The target was the NADH:flavin oxidoreductase/NADH oxidase N-terminal domain-containing protein from Bacillota.

Target sequence: MEKGGAGMSVLASPIRVGNLEINNRLVLPPMATAKSTENGEVTDALCAYYAEKSAGGSLGLIITEHSFVHPRGQASAGQLSIAKDSDIVGLKKLTTVIHQNQTKAFAQISHAGGLAKQAIIGAEPLSASATVFPKVSRAEGIPKQMTVKEIQHVISAFVAAAVRAKEAGFDGVELHSAHGYLLNQFYSPLINKRRDAYRGDQISGRIKLHLEIIRGIQKQVGMDFPIAVRLGASDYLPGGTSIEDSVIAAKAFEEAGVCLIDVSGGFSFYTHPHTKKEGYFCDLSEVLKKSVHIPVILTGGVVTASAAEDLLVSNKADMIGVGRAILKDSNWASEALAALE

Starting minibinder: MYFDYKDDRDEFIWVVYARVKFDLSEVGDLESYEKAEEVAESIAKATEDEDLDADEVKEIAAEELREFIKKAKGKIKKVLKELLEYVENYEFN

The predicted pose of the binder on its target:
């Protein structure tokens, strides 16, 4: 694949995600802002933030900061809520400002599970199993293992959140199955020690919850509403999630109708233990891109336009997430596209 | 691909790096994202000498955190204090 041939850069070129046309390959990835009210309500400050980042129309896609689907799954003070119908009005303001410049918007929907803090949620944290979390995690203690009935309530909360996201004008949702939160707690064999249908010793058990949520969403909002998964594709820890299991999972998600894989770390969070180079999850993203036909997002340490373009040209990913560079400079995306002209 | 840690020292260095970046970034503003990078890189540089053992890197990381705490305010200071407590109570395998 040649970089800089006779046509436009790959970074500037459009891409289809499900039935959605995205104007270019740049993604603002989910980043916590803590600009919501204590109850997770959209504020003028939050709308101003996303208006500023989407100004000029140089981002193809914004995936908003993770929003909690249920109060018991709130991860931090000031986290955005999508847990109740009264949130729709504020979220609609948010999508309106993003859409003003032709940028598409996905809502990242999440549940903190065992990483929830009792002081925030007012209850015992829940997880796949009552397991000691890895040293790197922020777990306050050993969470309660969820009953099947509690799992069904979580499925319903994710489905209802997707319905609210669609009503609020989001172009799709992203299920947060990375960085050690609840869906990752079911996905990672480090945490999921269950022996029932959600069993942790088989990849099929570890993705059962994901597939039930995906099917539930599609049943309520139709097959055409885009669903992405942010996948903690490797824990980088002994006994943890492997890229080989993640290939199996990504194929199952594609078969179920997922239209986008957003690659990240599992219980390593969004850092790589051995490299800080631009696109440091590229070995994960490349394997997944070769394994499925749906687009793959790669985020991690990208700060230069040339690195973003090189990653696309060399088939490491289909879209590039740029976080801190855009946080620091709201004009980064427009400058990057101009530099590659 | 998987990466295995060689020993307790290497695991500790990486765990602290990841926790510093994650915990400070969750404060959510530009200063906290910049502080996350600054603190994580300072500790990584201070502990890069391969001749340092696990106990030595633990004490150096704690010292680095104490210095950042002296200059910090607000939510960033609170997070740094929690990280220092985590580091001071870290138990090797």
């Amino acid at each position: 694949m040649e970089k800089g041939g006779a046509g436009m850069s790959v970074l500037a070129s459009p891409i289809r995600v499900g039935n959605l046309e995205i104007n270019n390959r740049l993604v603002l990835p989910p980043m916590a802002t803590a600009k919501s009210t204590e109850n997770g309500e959209v504020t003028d400050a939050l709308c101003a933030y996303y208006a500023e980042k989407s100004a000029g129309g140089s981002l193809g896609l914004i995936i908003t900061e993770h929003s909690f689907v249920h109060p018991r799954g709130q991860a931090s003070a000031g986290q955005l809520s999508i847990a109740k119908d009264s949130d729709i009005v504020g979220l609609k303001k948010l999508t309106t400002v993003i859409h003003q410049n032709q940028t598409k918007a996905f809502a990242q929907i999440s549940h903190a599970g065992g990483l929830a803090k009792q002081a925030i949620i007012g209850a015992e944290p829940l997880s796949a199993s009552a397991t000691v979390f890895p040293k790197v995690s922020r777990a306050e203690g050993i969470p309660k293992q969820m009953t099947v009935k509690e799992i069904q309530h979580v499925i319903s909360a994710f489905v209802a959140a997707a319905v609210r996201a669609k009503e609020a004008g989001f172009d799709g949702v992203e299920l947060h199955s990375a960085h050690g939160y609840l869906l990752n707690q079911f996905y990672s064999p480090l945490i999921n020690k269950r022996r029932d249908a959600y069993r942790g010793d088989q990849i099929s058990g570890r993705i059962k919850l994901h597939l039930e949520i995906i099917r539930g969403i599609q049943k309520q909002v139709g097959m055409d509403f885009p669903i992405a998964v942010r996948l903690g594709a490797s824990d980088y820890l002994p006994g943890g999630t492997s890229i080989e299991d993640s290939v199996i999972a990504a194929k199952a998600f594609e078969e179920a109708g997922v239209c986008l894989i957003d690659v990240s770390g599992g219980f390593s969070f969004y850092t790589h233990p051995h490299t800080k180079k631009e696109g440091y999850f590229c070995d994960l993203s490349e394997v997944l891109k070769k394994s499925v036909h749906i687009p793959v997002i790669l985020t991690g340490g990208v700060v230069t336009a040339s690195a973003a373009e090189d990653l696309l040209v060399s088939n490491k990913a289909d879209m590039i997430g740029v976080g801190r560079a855009i946080l620091k400079d709201s004009n980064w995306a427009s400058e990057a596209l101009a530099a590659l002209e | 691909m998987y990466f295995d840690y060689k020993d307790d020292r290497d695991e500790f260095i990486w765990v602290v790096y990841a926790r510093v970046k994650f915990d400070l970034s969750e404060v959510g503003d530009l200063e906290s994202y910049e502080k996350a990078e600054e603190v994580a890189e300072s500790i990584a540089k201070a502990t890069e000498d391969e001749d340092l053992d696990a106990d030595e890197v633990k004490e150096i990381a704690a010292e680095e955190l104490r210095e950042f705490i002296k200059k910090a305010k607000g939510k960033i200071k609170k997070v740094l204090k929690e990280l220092l407590e985590y580091v001071e109570n870290y138990e090797f395998n």

Every structure here, and every gain, loss or tie, was computed rather than measured.

## Candidate 1

We begin with R19Y+Y33S. When these substitutions were applied to the binder, predicted binding went down sharply. R19 had lain along target V136, S137 and R138, while binder Y33 had rested against target M31 and L327 and hydrogen-bonded to the A32 backbone. Serine is probably too short to do that job, but the candidate had no reliable placement, so neither substitution could be blamed alone.

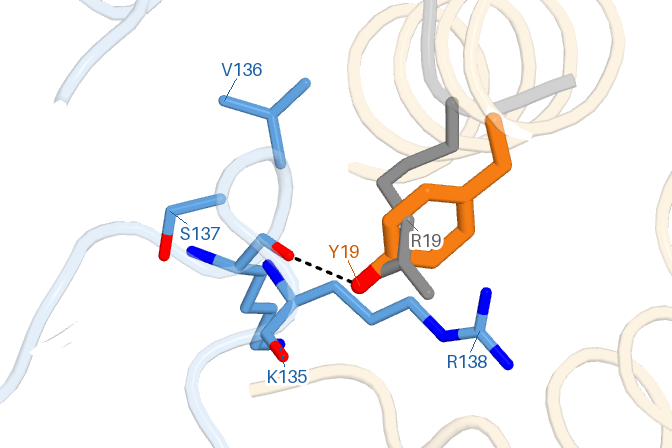
R19Y beside target K135 to R138, with the old side chain gray, the new one orange and target residues blue. Each close-up shows one of several predicted models, with close polar atoms joined by dashes; the discussion ignores those that don't recur across predictions.

## Candidate 2

Assuming the binder acquired F3L+E34K+F92L, the complex was predicted to be far less stable. Binder F3 had touched target Y236, P273 and H274, whereas E34 and F92 only grazed the target. A lysine at 34 might have been repelled by nearby target K328, though without a dependable bound structure that remained a guess.

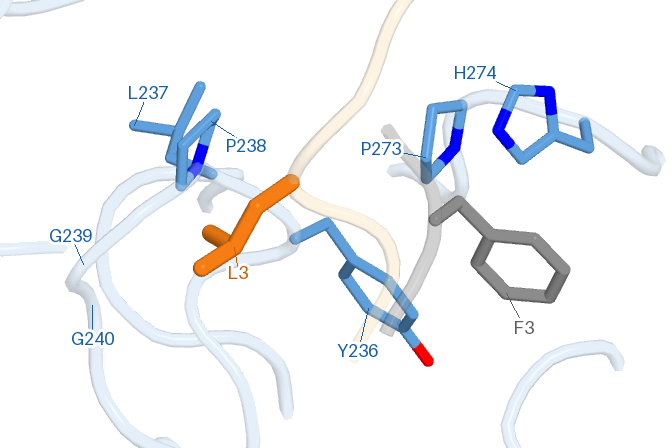
F3L laid onto the earlier pose, near target Y236, P273 and H274.

## Candidate 3

The prediction placed Y17Q+F22S+G28D below the running best, still our starting design. In helix 1, Q17 gave up the tyrosine's contact with target K276. F22 had reached target R138, F269 and Y270, of which serine kept only F269. Binder D28 settled against target A32, but that apparently did not repay the loss of the aromatic rings.

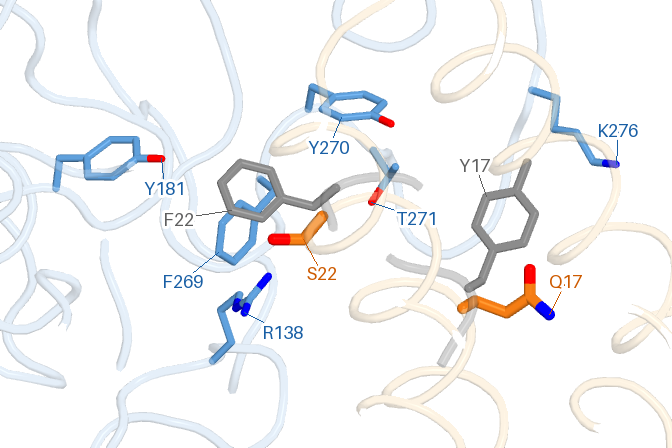
F22S and Y17Q with target R138, F269, Y270 and K276.

## Candidate 4

E34Y+E37W appeared, in the modelling, to impair binding severely. Both substitutions put bulky rings in place of helix 2 acids, near target K328 and R324, and E37 had formed a salt bridge with that arginine. No trustworthy complex emerged, so lost charge pairing and crowding were both possible causes.

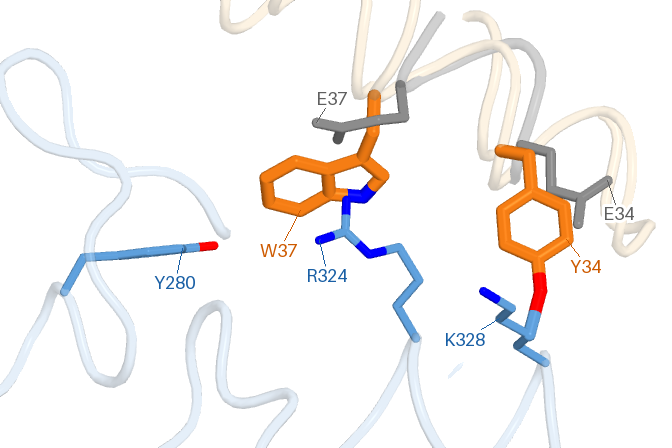
E37W and E34Y near target R324 and K328.

## Candidate 5

With E11Y+F22H+S25N applied, predicted binding went up, and this became the running best. Binder E11 had only brushed target K135; the tyrosine lay against target L237. H22 kept the phenylalanine's partners, target R138, F269 and Y270, and added a hydrogen bond to R138. N25 preserved the serine's bond to Y270. Notice that histidine offers both a flat ring and polar nitrogens, which plausibly suited this mixed surface, although the credit belonged to the set.

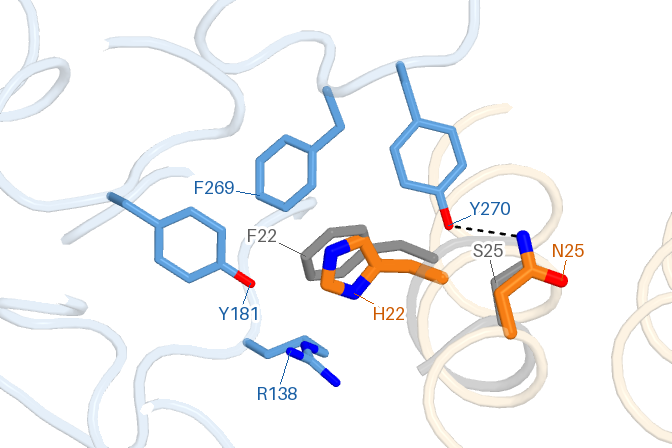
F22H and S25N with target R138, Y181, F269 and Y270.

## Candidate 6

Once the binder acquired Y5M+D23H, the modelled complex was less stable. Binder position 5 traded target P238 for P273. H23 still touched target R138 but lacked the aspartate's salt bridge. Losing that charge pair may have outweighed the new contacts that the binder's N-terminus made with target H274 and K276.

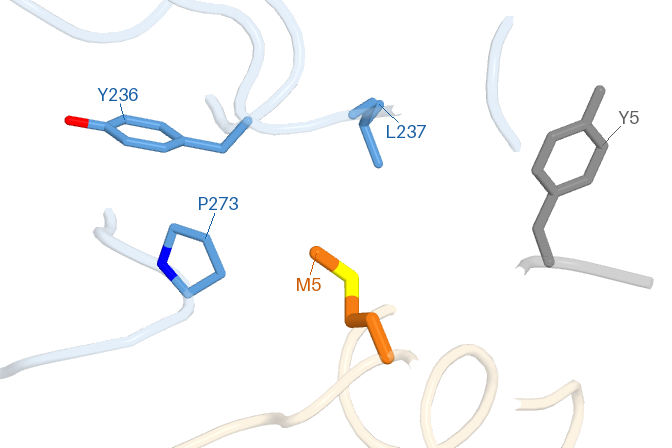
Y5M near target Y236, L237 and P273, with the old binder laid onto the new pose.

## Candidate 7

A18G+E26D+L30M was computed to fall far below the running best. Yet binder D26 kept the salt bridge to target R138, M30 still met target L327 and K328, and G18, like the alanine, just skimmed target V136 and T271. The contacts did not explain the drop. Glycine may have destabilized helix 1.

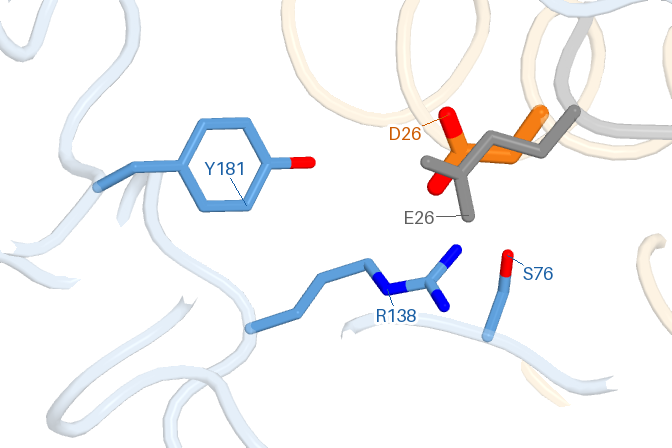
E26D with target S76, R138 and Y181.

## Candidate 8

Y33L+E37K+Y90E appeared to weaken predicted binding greatly, leaving no credible bound arrangement. Leucine could not offer the hydroxyl with which binder Y33 presumably bonded to the target A32 backbone. E37 was by now only loosely touching target R324, but lysine there would bring like charges together. Binder Y90 had leaned on target K135. Any of these substitutions could have contributed.

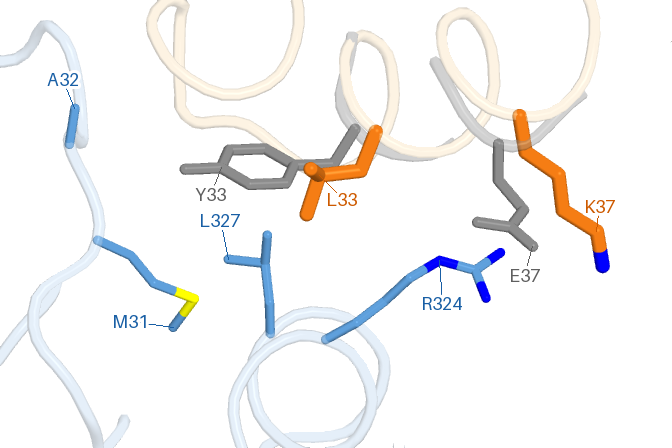
Y33L and E37K near target M31, A32, R324 and L327.

## Candidate 9

When Y17S+A18L+L30K was applied, expected binding dropped steeply, and the binder could not be placed with any certainty. Y17 had contacted target K276, A18 had sat near target V136 and T271, and L30 had covered target L327 and K328. Leucine at 18 may have been too large, and lysine at 30 would put a positive charge beside K328.

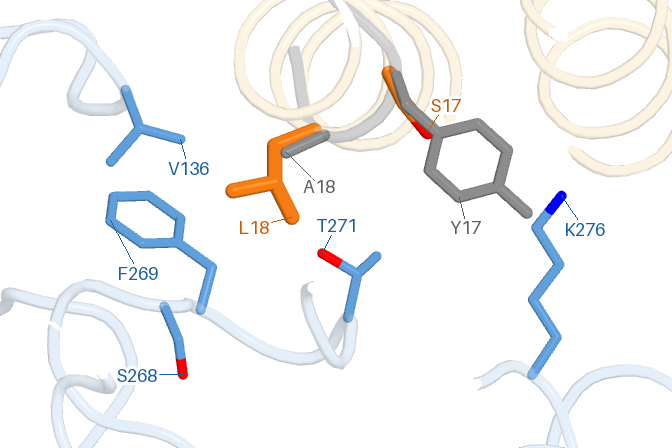
A18L and Y17S laid onto the earlier pose, near target V136, T271 and K276.

## Candidate 10

With Y5L+W14F in the binder, the complex was predicted to be more stable, and both substitutions were carried forward. Position 5 left target P238, and its leucine nestled against target Y236, L237 and P273. F14 retained the tryptophan's contacts with target S268 and P273, exchanging V136 for T271. Meanwhile the backbone of binder F3 hydrogen-bonded to target P273 and H274. The smaller hydrophobic side chains may have let this end of the binder sit closer.

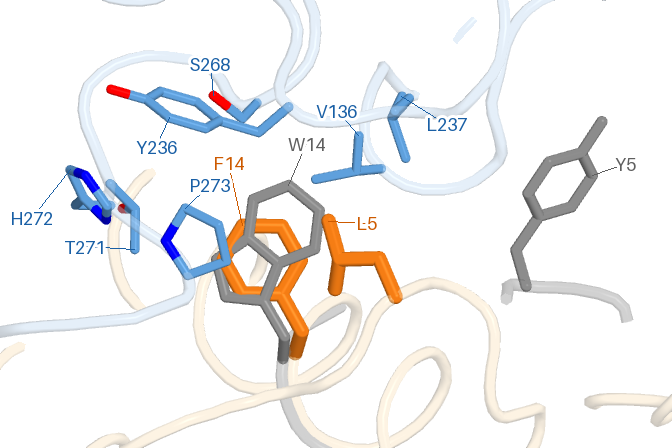
W14F and Y5L among target Y236, L237, S268, T271 and P273.

## Candidate 11

The calculation put Y2L+D23Q+E41Q well below the running best. Binder L2 touched target H274 just as the tyrosine had. Q23 lost the salt bridge to target R138, and Q41 let go of target K276 altogether. Neutralizing these acids was the likeliest cause, and the earlier result with D23H also cast suspicion on position 23.

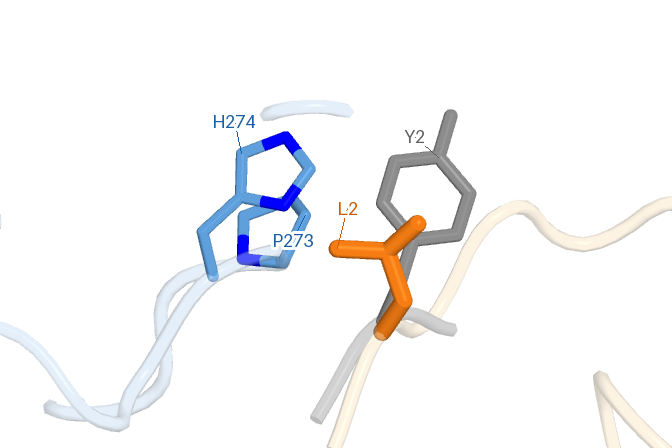
Y2L beside target P273 and H274.

## Candidate 12

E34D+E41G appeared to have essentially no effect on predicted binding, and was not kept. Binder E34 had hardly reached target K328, but the shorter aspartate formed salt bridges with both R324 and K328. G41 gave up the bridge to target K276. Either the gain offset the loss, or that bridge mattered little.

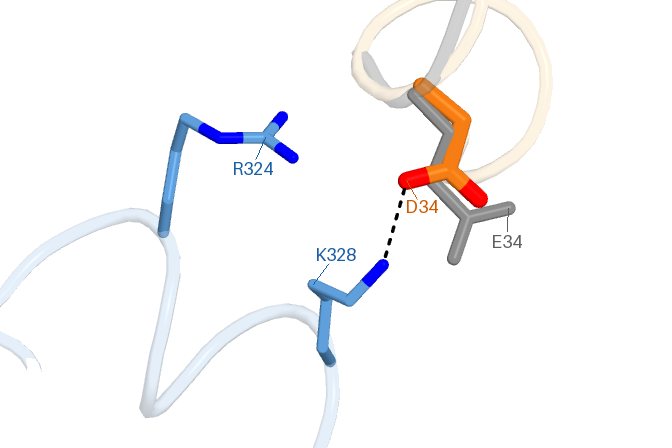
E34D with target R324 and K328.

## Candidate 13

When Y2N+R19S+Y86G was applied, computed binding rose, giving us a new running best. Binder N2 hydrogen-bonded to target H274, where tyrosine had simply rested. R19 had been bonding to the target K135 backbone and touching R138; serine bonded to the V136 backbone instead. Position 86 remained marginal. Recall that tyrosine at 19 belonged to a losing candidate: a small, uncharged polar residue may fit this basic loop better, though no candidate tested that alone.

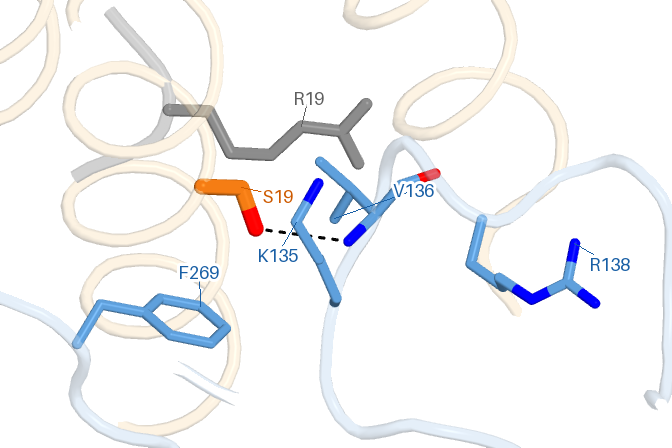
R19S beside target K135, V136, R138 and F269.

## Candidate 14

Assuming the binder took on M1Y+F3L+F14M, the predicted complex was less stable. Binder Y1 found new partners in target I243, D283 and L284, and L3 moved its backbone bonding from target P273 and H274 to Y236. M14 lost target L237 and T271, while binder N2 and L5 also shed contacts. The N-terminal loop seemed to have swapped its grip for a poorer one.

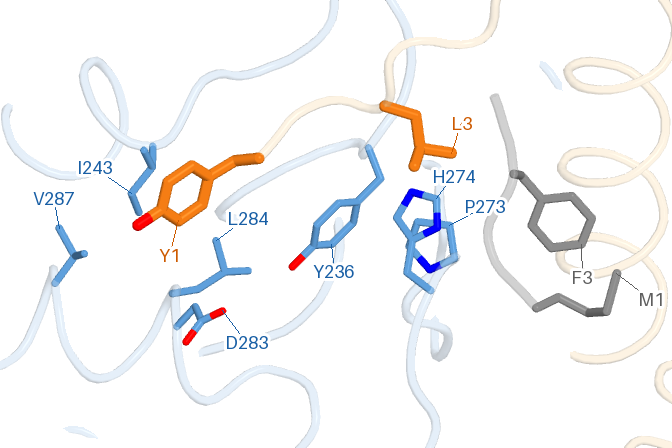
M1Y and F3L near target Y236, I243, P273, D283 and L284, with the old binder laid onto the new pose.

## Candidate 15

F3V+Y11F+F14V came out below the running best in the prediction. Binder F11 kept the tyrosine's contacts with target L237 and P238. V3, however, lost the backbone bonds and scarcely reached target H274, and V14 retained only target P273. Valine was probably too small to replace these phenylalanines.

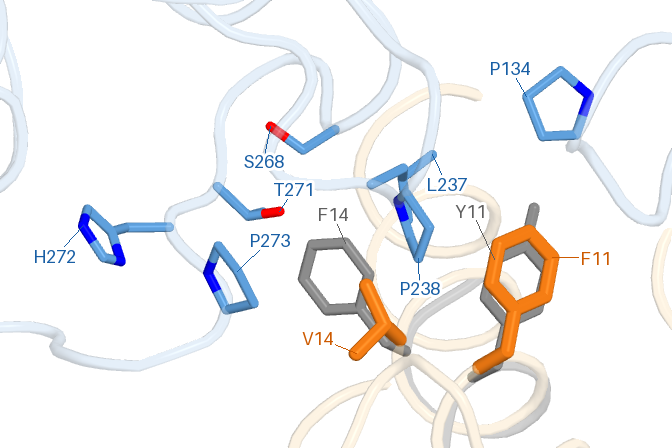
F14V and Y11F with target L237, P238, S268, T271 and P273.

## What the target wanted

The best design overall was candidate 13, which had accumulated Y2N+Y5L+E11Y+W14F+R19S+F22H+S25N+Y86G. It had a confidently modelled interface and was predicted to bind far better than the start.

Final sequence: MNFDLKDDRDYFIFVVYASVKHDLNEVGDLESYEKAEEVAESIAKATEDEDLDADEVKEIAAEELREFIKKAKGKIKKVLKELLEGVENYEFN

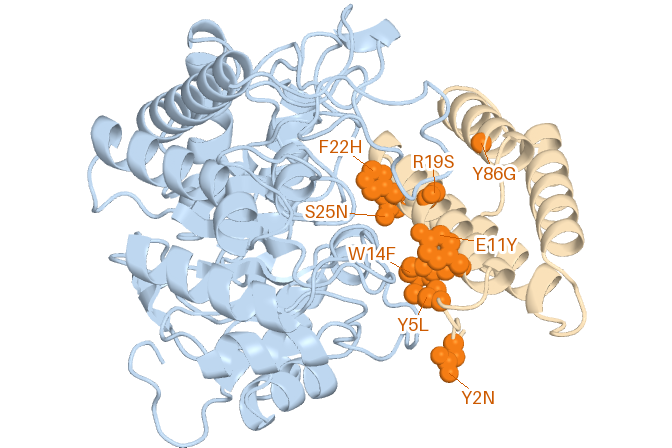
The whole final complex, with the target pale blue, the binder pale orange and side chains that differ from the start as orange spheres.

So what should we take away? Substitutions always came in groups, which made these preferences inferences. The predictions favored hydrophobic cover over target Y236 to P238 and around P273, supplied by binder F3, L5, Y11 and F14. Beside it, binder N2 and the F3 backbone provided hydrogen bonds to target H274.

Further along helix 1, they favored alanine at 18, a small hydrogen-bonding residue at 19 and a polar ring at 22. In the final model, binder H22 sat among target K135, H179, Y181, F269 and Y270, with binder N25 also against Y270. They favored an acid at 23 too, although its salt-bridge partner had shifted from target R138 to K135.

On helix 2, they favored keeping L30 and Y33 against target L327, with the tyrosine also reaching M31 and A32, and E37 opposite target R324. The bridge from binder E41 to target K276 looked more negotiable.

The predictions argued against lysines facing target R324 and K328, bulky rings at binder 34 and 37, neutralizing D23, and giving up the rings at 3, 14, 17, 22 or 33.